Mutating a minibinder against an Arthrobacter-family siderophore-interacting protein

The target is the siderophore-interacting protein from Paenarthrobacter histidinolovorans.

Target sequence: MKRNWEGVVLKVMGAKDFTLEVTAREEITPDFLRIHVRDGGLLKVCDLHPTMWIRLWFNDSGKAHQRAYTLVNPDPEAGTFSMDFAMHSGVAADWARTVEAGDTIDATVQGSSFAFPQPTPRRIWVVGDPASLPAINSLLDARGPGGAPVTAWLEYQHDADPSLEIRTSSDDVVTWIPRKRDGAALVEEVCGALTAHTVSVADDFFWVACEASSTRAIVKHLKKELGVDKHRIDALGYWRA

Starting binder sequence: NFRIFFEDEDKGELTIKFKPELGKELDPEKLKQKLVKGLRKLGYDNVSLSSLKAEPDEEDEDVITIKINLSKIKKKQ

Backbone model:
């Protein structure tokens, strides 16, 4: 499969390419699959960071189609990691449902970065969903002893989604919000709660990674209504309705 | 040291968004120059700075949006 103009631009920008080999497919829930891979040398040459994602190249009827997926449980010594697929319609979901051990997929590493703000924030406020949950778990793992407590809202669409693993500590709070009114329920709940809480615009950190329009609405509320500085907000729309 | 995102391609125009690392700034003209130089190095013709538009993103002031007019860009043999 040949790459499109996006691949050309990534190459110009210094991206690194790898071929991953699928070793297993694991059903976590009917709507959440884990794909295990050998890394094709990726972990030897790329430094890890919390929430790290890579671009997978799917074949959409002969056309290249890229989607980003978070590294799950990367093991540099073994040269393995996993990627979790929250089921939506589309070529990525179809691939995840049908892939077999021994199948390969091309990946591109470019443009993922993250570091916790310094000094340690008073609290980290998180908004996500099953698509960003692997990144949230990576964030929680990397926080370490003495790290900031997390308050998280997770949007869900499938009944089993609230059963998904979230590696919280005792100081963390997680609330699952069903997706209603095209995401308005999540935005209203989050923005209302943030207004009701005493957030610290100088000392808190906000990590927002859900559906693109919901992400934009929450970020707008943080900046315009609460006065949160842009350098305290890390936001990325993980999917688009 | 920056994130790169793509928007859906719209009839011969590629839209690329560059988000710098926290506390860093991107120079839109240097990004355009890097893209032109890199495309030429890969063997593409008819690539010039005029083929690219760079502007601040409407929703995130730290993001630089670059639009590339692909309609005249060709790869030499």
């Amino acid at each position: 499969m040949k790459r499109n103009w996006e691949g050309v631009v990534l190459k110009v920008m210094g991206a690194k390419d790898f071929t991953l080999e699928v070793t297993a497919r694991e059903e976590i829930t009917p709507d959440f699959l884990r794909i295990h891979v050998r890394d094709g040398g990726l972990l030897k040459v790329c430094d890890l960071h919390p929430t790290m994602w890579i671009r997978l190249w799917f074949n959409d009827s002969g056309k290249a189609h890229q989607r980003a997926y978070t590294l799950v449980n990367p093991d540099p010594e073994a040269g393995t990691f996993s990627m979790d697929f929250a089921m939506h319609s589309g070529v990525a979901a179809d691939w995840a449902r049908t892939v077999e051990a021994g199948d390969t997929i091309d990946a591109t590493v470019q443009g993922s970065s993250f570091a916790f703000p310094q000094p340690t924030p008073r609290r980290i406020w998180v908004v996500g969903d099953p698509a960003s949950l692997p990144a949230i778990n990576s964030l929680l793992d990397a926080r370490g002893p003495g790290g900031a407590p997390v308050t998280a809202w997770l949007e869900y669409q499938h009944d089993a989604d609230p059963s998904l693993e979230i590696r919280t500590s005792s100081d963390d709070v997680v609330t699952w919000i069903p997706r209603k009114r095209d995401g308005a329920a999540l935005v209203e709940e989050v923005c209302g709660a943030l207004t009701a809480h005493t957030v610290s615009v100088a000392d808190d950190f906000f990590w927002v990674a859900c559906e693109a329009s919901s992400t934009r609405a929450i970020v707008k509320h943080l900046k315009k209504e609460l006065g949160v500085d842009k350098h305290r907000i890390d936001a990325l729309g993980y999917w688009r309705a | 040291n920056f994130r790169i995102f793509f928007e859906d391609e719209d009839k011969g125009e590629l839209t690329i968004k560059f988000k710098p690392e926290l506390g860093k700034e991107l120079d839109p003209e240097k990004l355009k120059q890097k893209l032109v130089k890199g495309l030429r190095k890969l063997g593409y013709d008819n690539v010039s700075l005029s083929s690219l538009k760079a502007e601040p993103d409407e929703e995130d002031e730290d993001v630089i949006t670059i639009k590339i007019n692909l309609s005249k860009i060709k790869k030499k043999q």

All structures and binding changes described here are computed predictions, not laboratory measurements.

Q: In round 1, the starting binder is the working design, and it receives Lys19 to Arg, Leu39 to Ala and Tyr44 to Phe. Lys19 only grazes target Ala235, helix residue Leu39 rests against target Val12, and loop residue Tyr44 lies against target Trp5 and Val8. What happens?

A: The combination is predicted to be strongly deleterious and is dropped. The variant cannot be placed reliably on the target, so its contacts are unknown. Alanine removes most of a hydrophobic side chain and phenylalanine removes a hydroxyl, but no single mutation can be blamed.

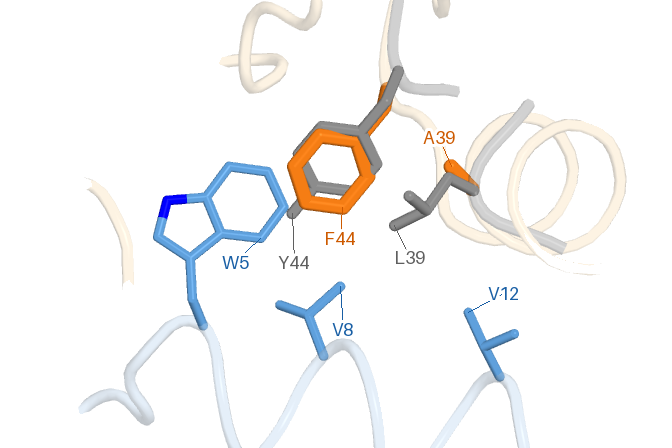
Leu39 to Ala and Tyr44 to Phe, laid onto the earlier design's pose near target Trp5, Val8 and Val12, with old side chains in gray, new ones in orange and target residues in blue. Here and below, any dashes link polar atoms that lie close in one sampled model; the text counts only contacts that most of the models share.

Q: Round 2 changes binder Ile4 to Trp, Lys19 to Phe and Lys34 to Phe. Ile4, in the first strand, contacts target Met13 and Gln110 and makes a backbone hydrogen bond to Arg55. Lys19 brushes target Ala235, and helix residue Lys34 meets target Met13. How do three aromatic replacements fare?

A: They are predicted to be deleterious and are not kept. Binder Trp4 retains the old contacts and adds target Val9, Leu10, Arg55 and Gly111 to those its side chain may lean on. Phe19 reaches target Leu236, and Phe34 covers target Val12 and Met13. However, binder Leu35 loses target Met13, and binder Lys17 comes close to the like-charged target Arg216. Crowding and repulsion may outweigh the added contact.

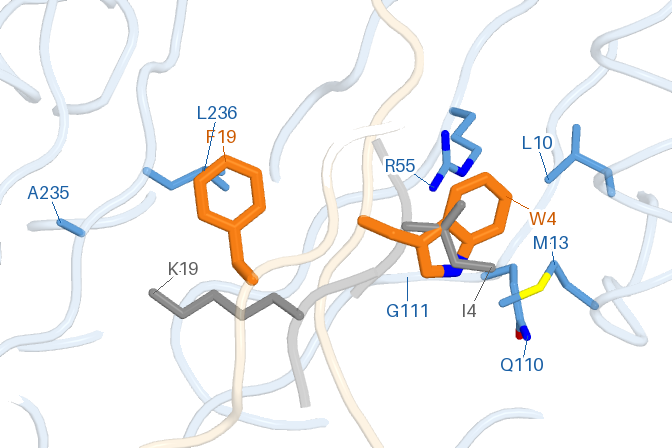
Ile4 to Trp and Lys19 to Phe, with target Leu10, Met13, Arg55, Gln110, Gly111, Ala235 and Leu236.

Q: Round 3 changes binder Phe6 to Met. This first-strand ring sits against target Glu6, Val9, Leu10 and Gln66. What is the effect?

A: The mutation is predicted to be strongly deleterious, so Phe6 stays. Methionine keeps target Glu6, Val9 and Leu10 but loses Gln66, and binder Asp8 ends up near the similarly negative target Glu6. New polar contacts elsewhere do not compensate. A flexible chain probably fills this site less well than a flat, rigid ring.

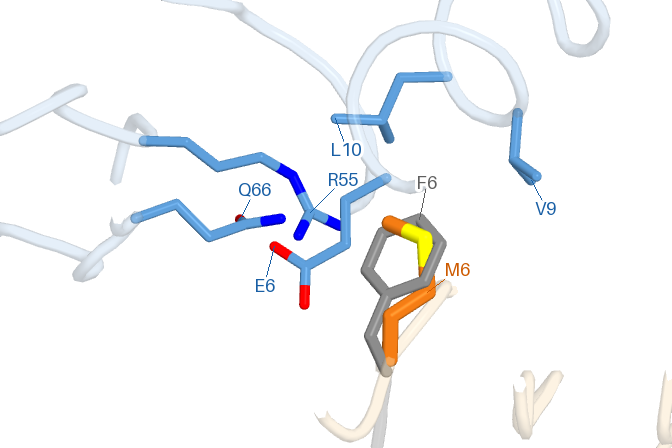
Phe6 to Met, with target Glu6, Val9, Leu10, Arg55 and Gln66.

Q: Round 4 changes binder Leu14, a second-strand residue touching target Trp5, to Tyr. What follows?

A: The change is predicted to be neutral, and the working design keeps leucine. Tyrosine still touches target Trp5, which also gains binder Leu39 and Ile68 as neighbours, while binder Tyr44 loses target Val8. The position appears to accept either an aliphatic or an aromatic partner for the tryptophan.

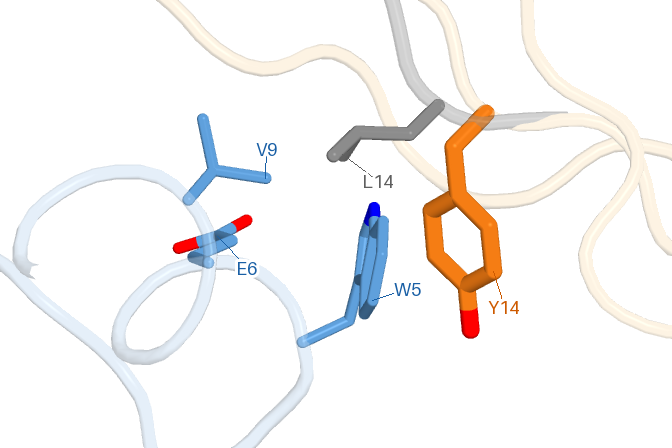
Leu14 to Tyr, with target Trp5, Glu6 and Val9.

Q: Round 5 changes binder Phe18 to Tyr. Phe18 lies in the second strand, against target Met13. What does the added hydroxyl do?

A: It is predicted to be strongly deleterious, and the mutation is discarded. The ring now makes only marginal contact with target Met13. A hydroxyl needs both room and a hydrogen-bond partner, and this greasy site may offer neither.

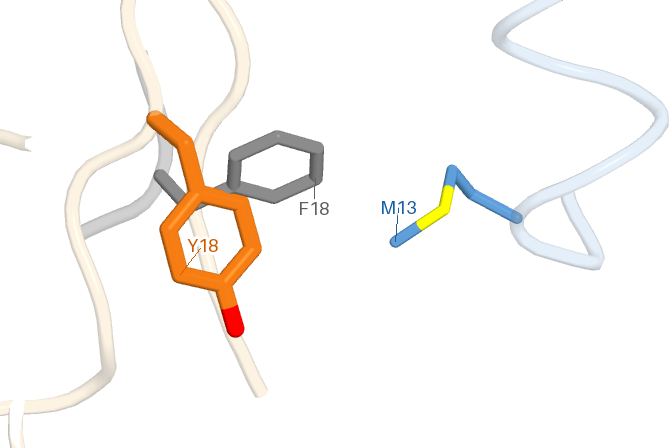
Phe18 to Tyr, with target Met13.

Q: Round 6 combines binder Phe6 to Trp, Leu31 to Val and Tyr44 to Glu. Phe6 contacts target Glu6, Val9, Leu10 and Gln66, helix residue Leu31 skims target Met13, and Tyr44 covers target Trp5 and Val8. How does the variant compare?

A: This set is predicted to be strongly deleterious and is left behind. Binder Trp6 loses target Val9, and Val31 has no lasting contact. Glu44 gives up target Trp5 and Val8 for a salt bridge with the target's Arg3. Lost hydrophobic contact is a plausible cause, though the three effects cannot be separated.

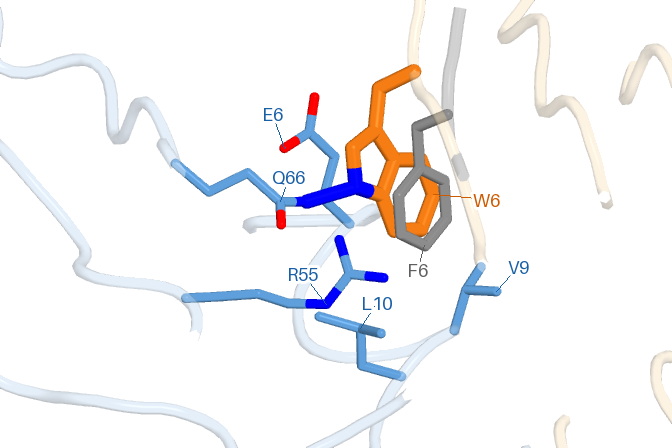
Phe6 to Trp, with target Glu6, Val9, Leu10, Arg55 and Gln66.

Q: Round 7 changes binder Glu61, a loop residue forming a salt bridge with target Lys230, to Asp. What does shortening it do?

A: The effect is predicted to be neutral, so Glu61 remains. Aspartate makes the same salt bridge. A loop and a long, flexible lysine can probably absorb the difference of one methylene group.

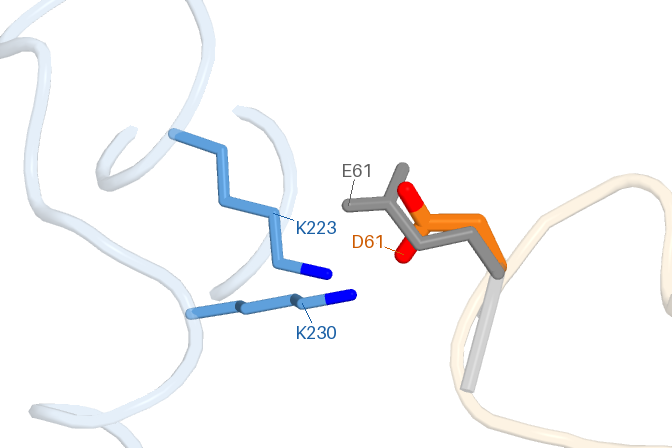
Glu61 to Asp, with target Lys223 and Lys230.

Q: Round 8 changes binder Arg3 to Lys, Glu7 to Trp and Glu21 to Lys. Arg3 touches target Gly111, hydrogen-bonds to the backbone of Ser113 and forms a salt bridge with Asp234. Glu7 and Glu21 lightly touch target Glu6 and Ser113, respectively. What is the outcome?

A: Together they are predicted to be strongly deleterious, and none is kept. Binder Lys3 moves to target Met13 and Gln110, hydrogen-bonding to the latter, while Trp7 meets target Trp5 and Lys21 rests on target Ser113. The unmutated binder Phe6 loses target Glu6, Val9 and Leu10. This suggests that the first strand has slipped, though which mutation moves it is unclear.

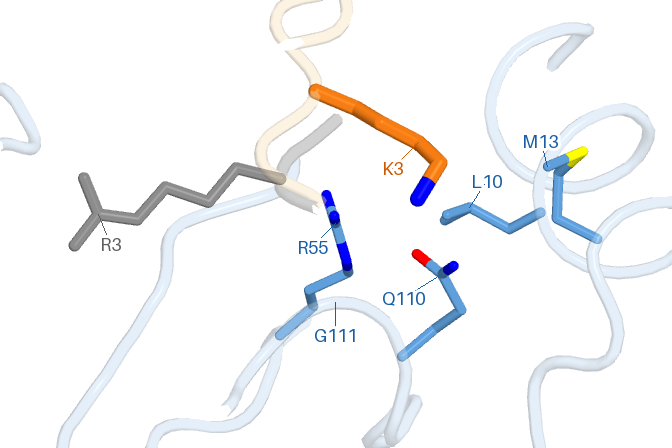
Arg3 to Lys, with the old binder laid onto the new pose beside target Leu10, Met13, Arg55, Gln110 and Gly111.

Q: Round 9 changes binder Phe6 to Gln, at the site formed by target Glu6, Val9, Leu10 and Gln66. How does an amide compare with the ring?

A: Glutamine is predicted to be strongly deleterious and is rejected. No dependable binding arrangement emerges, so there are no new contacts to inspect. As with methionine, the ring's shape is gone, and a polar group is probably also a poor match for the target's valine and leucine.

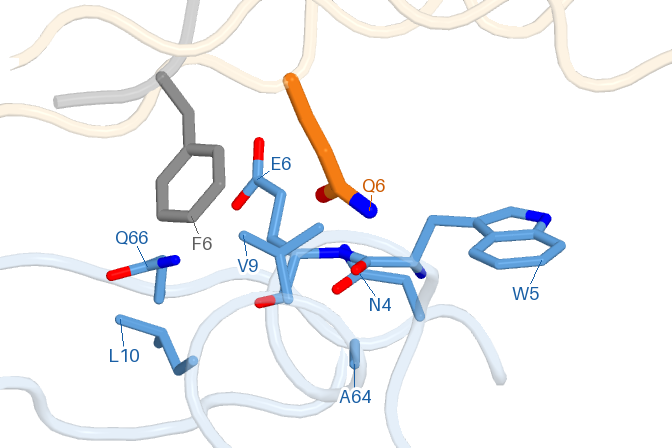
Phe6 to Gln, laid onto the earlier design's pose, with target Asn4, Trp5, Glu6, Val9, Leu10, Ala64 and Gln66.

Q: Round 10 changes binder Glu21, a loop residue in faint contact with target Ser113, to Asp. What does shortening this acid do?

A: The mutation is predicted to be beneficial, and the Asp21 variant becomes the working design. Aspartate hydrogen-bonds to target Ser113, although binder Arg3 loses its salt bridge with target Asp234. The shorter side chain probably holds its carboxylate at a better distance from the serine, with less flexibility to give up.

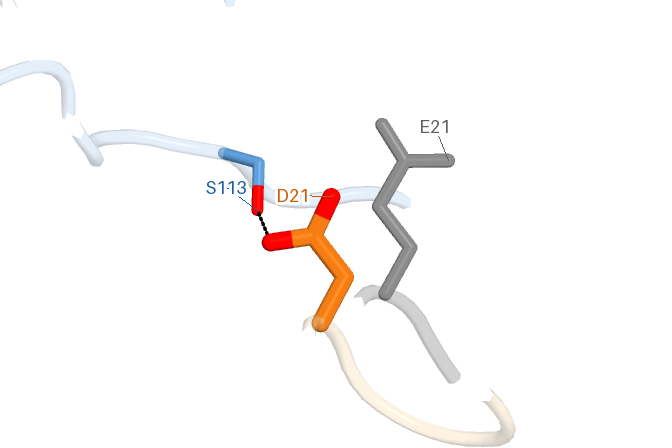
Glu21 to Asp, with target Ser113.

Q: Round 11 starts from the Asp21 design and changes binder Glu9 to Val. This loop residue has no persistent contact with the target. What happens?

A: The swap is predicted to be neutral and is not carried forward. Valine also stays clear of the target, which probably explains the result. Small shifts elsewhere bring no net gain, even though binder Arg3 recovers its salt bridge with target Asp234.

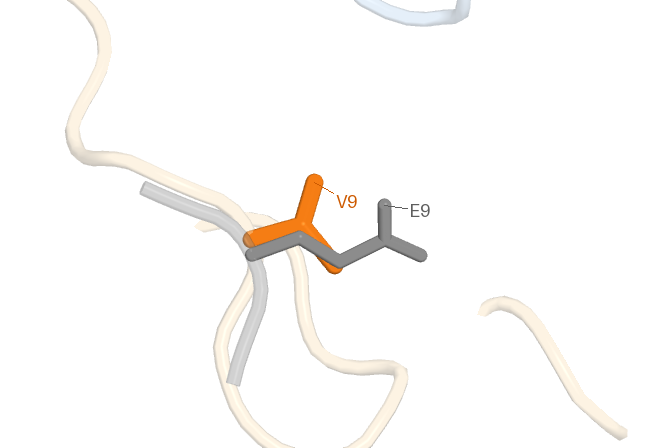
Glu9 to Val, with no target residue close enough to be drawn.

Q: Round 12 changes binder Leu39, the helix residue against target Val12, to Ile. What comes of moving the side chain's branch?

A: Isoleucine is predicted to be deleterious here, so the working design is unchanged. It contacts target Trp5 instead of Val12, and binder Ile4 loses a backbone hydrogen bond that the working design makes to target Gln110. Branching nearer the backbone may shift the helix enough to disturb the first strand in this particular sequence.

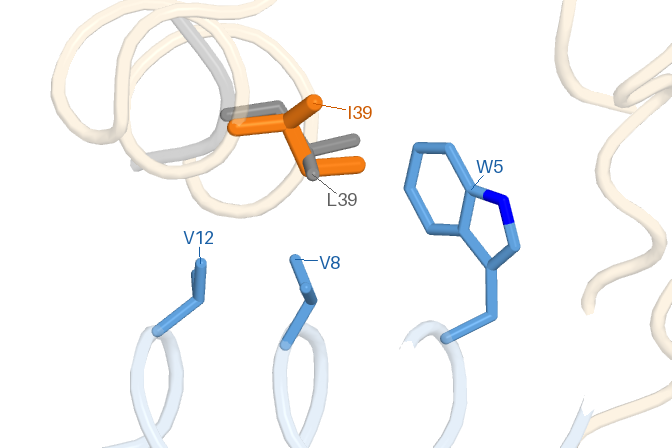
Leu39 to Ile, with target Trp5, Val8 and Val12.

Q: Round 13 combines binder Phe6 to Val, Phe18 to Leu and Leu35 to Ile. Phe6 occupies its site by target Glu6, Val9, Leu10 and Gln66, while Phe18 and helix residue Leu35 both touch target Met13. How does this set fare?

A: It is predicted to be strongly deleterious and is set aside. Binder Val6 reaches only target Glu6, Leu18 hardly meets target Met13, and Ile35 just brushes target Val12 and Met13. Binder Asp8 again approaches target Glu6. All three replacements are hydrophobic, so size and shape seem to matter too, although their individual shares are unknown.

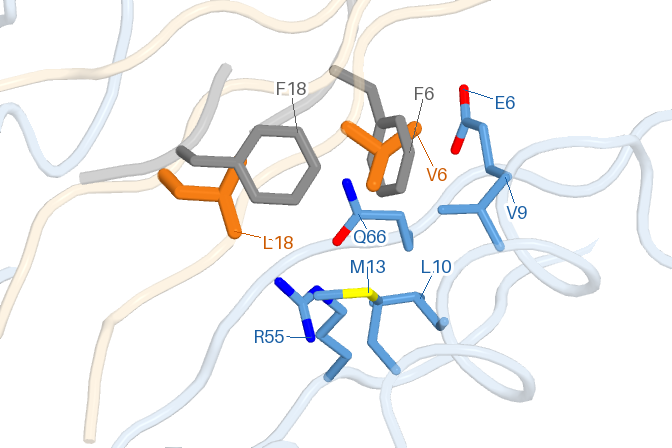
Phe6 to Val and Phe18 to Leu, with target Glu6, Val9, Leu10, Met13, Arg55 and Gln66.

Q: Round 14 changes binder Phe2 to Pro, Leu35 to Phe and Leu70 to Lys. Phe2, in the first strand, touches target Met13 and makes a backbone hydrogen bond to Gln110. Leu35 also meets target Met13, and loop residue Leu70 lies against target Trp5. What is the result?

A: The trio is predicted to be deleterious and is not adopted. Binder Pro2 only grazes target Gly111, Phe35 shifts to target Val9 and Val12, and Lys70 still touches target Trp5. Both binder positions 2 and 4 lose their backbone hydrogen bonds to target Gln110. Proline has no backbone NH and suits strands poorly, so it may contribute, but it is not tested alone.

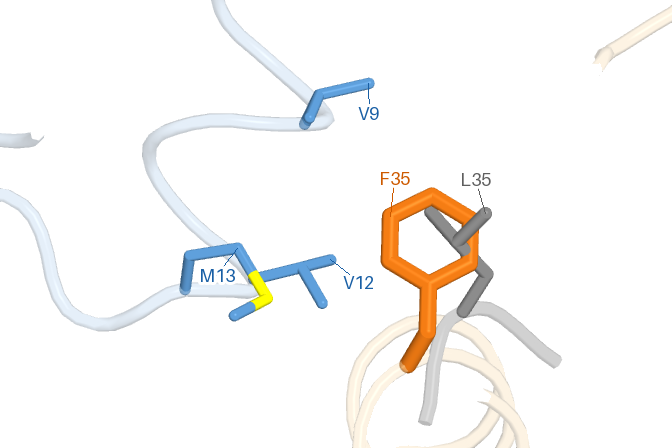
Leu35 to Phe, with target Val9, Val12 and Met13.

Q: Round 15 changes binder Asn1 to Gly, Phe5 to Ile and Leu39 to Ile. Asn1 has no stable target contact, first-strand Phe5 rests on target Leu236, and Leu39 meets target Val12. How does the variant compare?

A: The combination is predicted to be beneficial and becomes the working design. Binder Gly1 lightly touches target Gly111, Ile5 keeps target Leu236, and Ile39 again turns to target Trp5. Binder Phe2 gains contact with target Gln110, Asp21 reaches target Ser112, and Glu7 forms a salt bridge with target Arg240. Meanwhile, binder Arg3 loses target Gly111 and Phe6 loses target Gln66, so that contact seems dispensable.

Because Leu39 to Ile alone is predicted to be deleterious, the gain presumably depends on one or both of the other mutations. Isoleucine favors strands and might settle position 5, and the Ile4 hydrogen bond to target Gln110 survives this time. No variant isolates the cause.

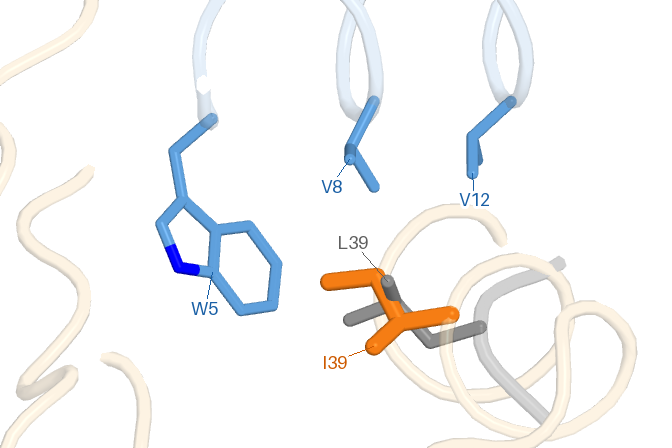
Leu39 to Ile, with target Trp5, Val8 and Val12.

This last working design is the best overall. It carries Asn1 to Gly, Phe5 to Ile, Glu21 to Asp and Leu39 to Ile, and is predicted to bind better than the starting binder, with a confidently modelled interface.

Final binder sequence: GFRIIFEDEDKGELTIKFKPDLGKELDPEKLKQKLVKGIRKLGYDNVSLSSLKAEPDEEDEDVITIKINLSKIKKKQ

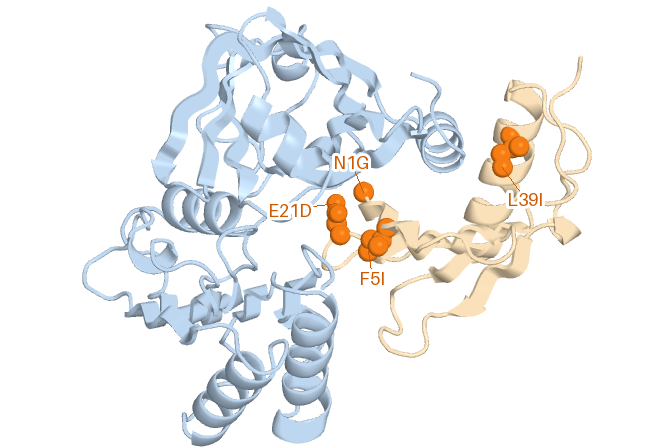
The whole final complex, with the target in pale blue, the binder in pale orange and side chains that differ from the start as orange spheres.

The predictions favor a binder that covers the hydrophobic face of the target helix running from Trp5 to Met13. The clearest preferences are for phenylalanine at binder position 6, against target Val9 and Leu10, and at position 18, against target Met13. Binder Phe2, Ile4, Lys34 and Leu35 also surround target Met13, and Ile16 meets target Val9. Binder Leu14, Ile39, Tyr44, Leu70 and Ile73 gather around target Trp5, with tyrosine tolerated at position 14 and isoleucine at 39 favored only alongside other changes.

Beside this patch, the predictions favor a first strand that keeps its backbone hydrogen bonds to target Arg55 and Gln110, with a hydrophobic residue at position 5 against target Leu236. They also favor a short acid at binder position 21 for target Ser113. In the final model, binder acids at 7 and 59 pair with target Arg240 and Arg216, and those at 61 and 62 pair with target Lys230, with either acid serving at 61.

The predictions argue against replacing binder Phe6 or adding a hydroxyl to Phe18. Less certainly, because the evidence comes from combined mutations, they discourage proline in the first strand, several bulky additions at once, and trading hydrophobic cover of the target helix for charge.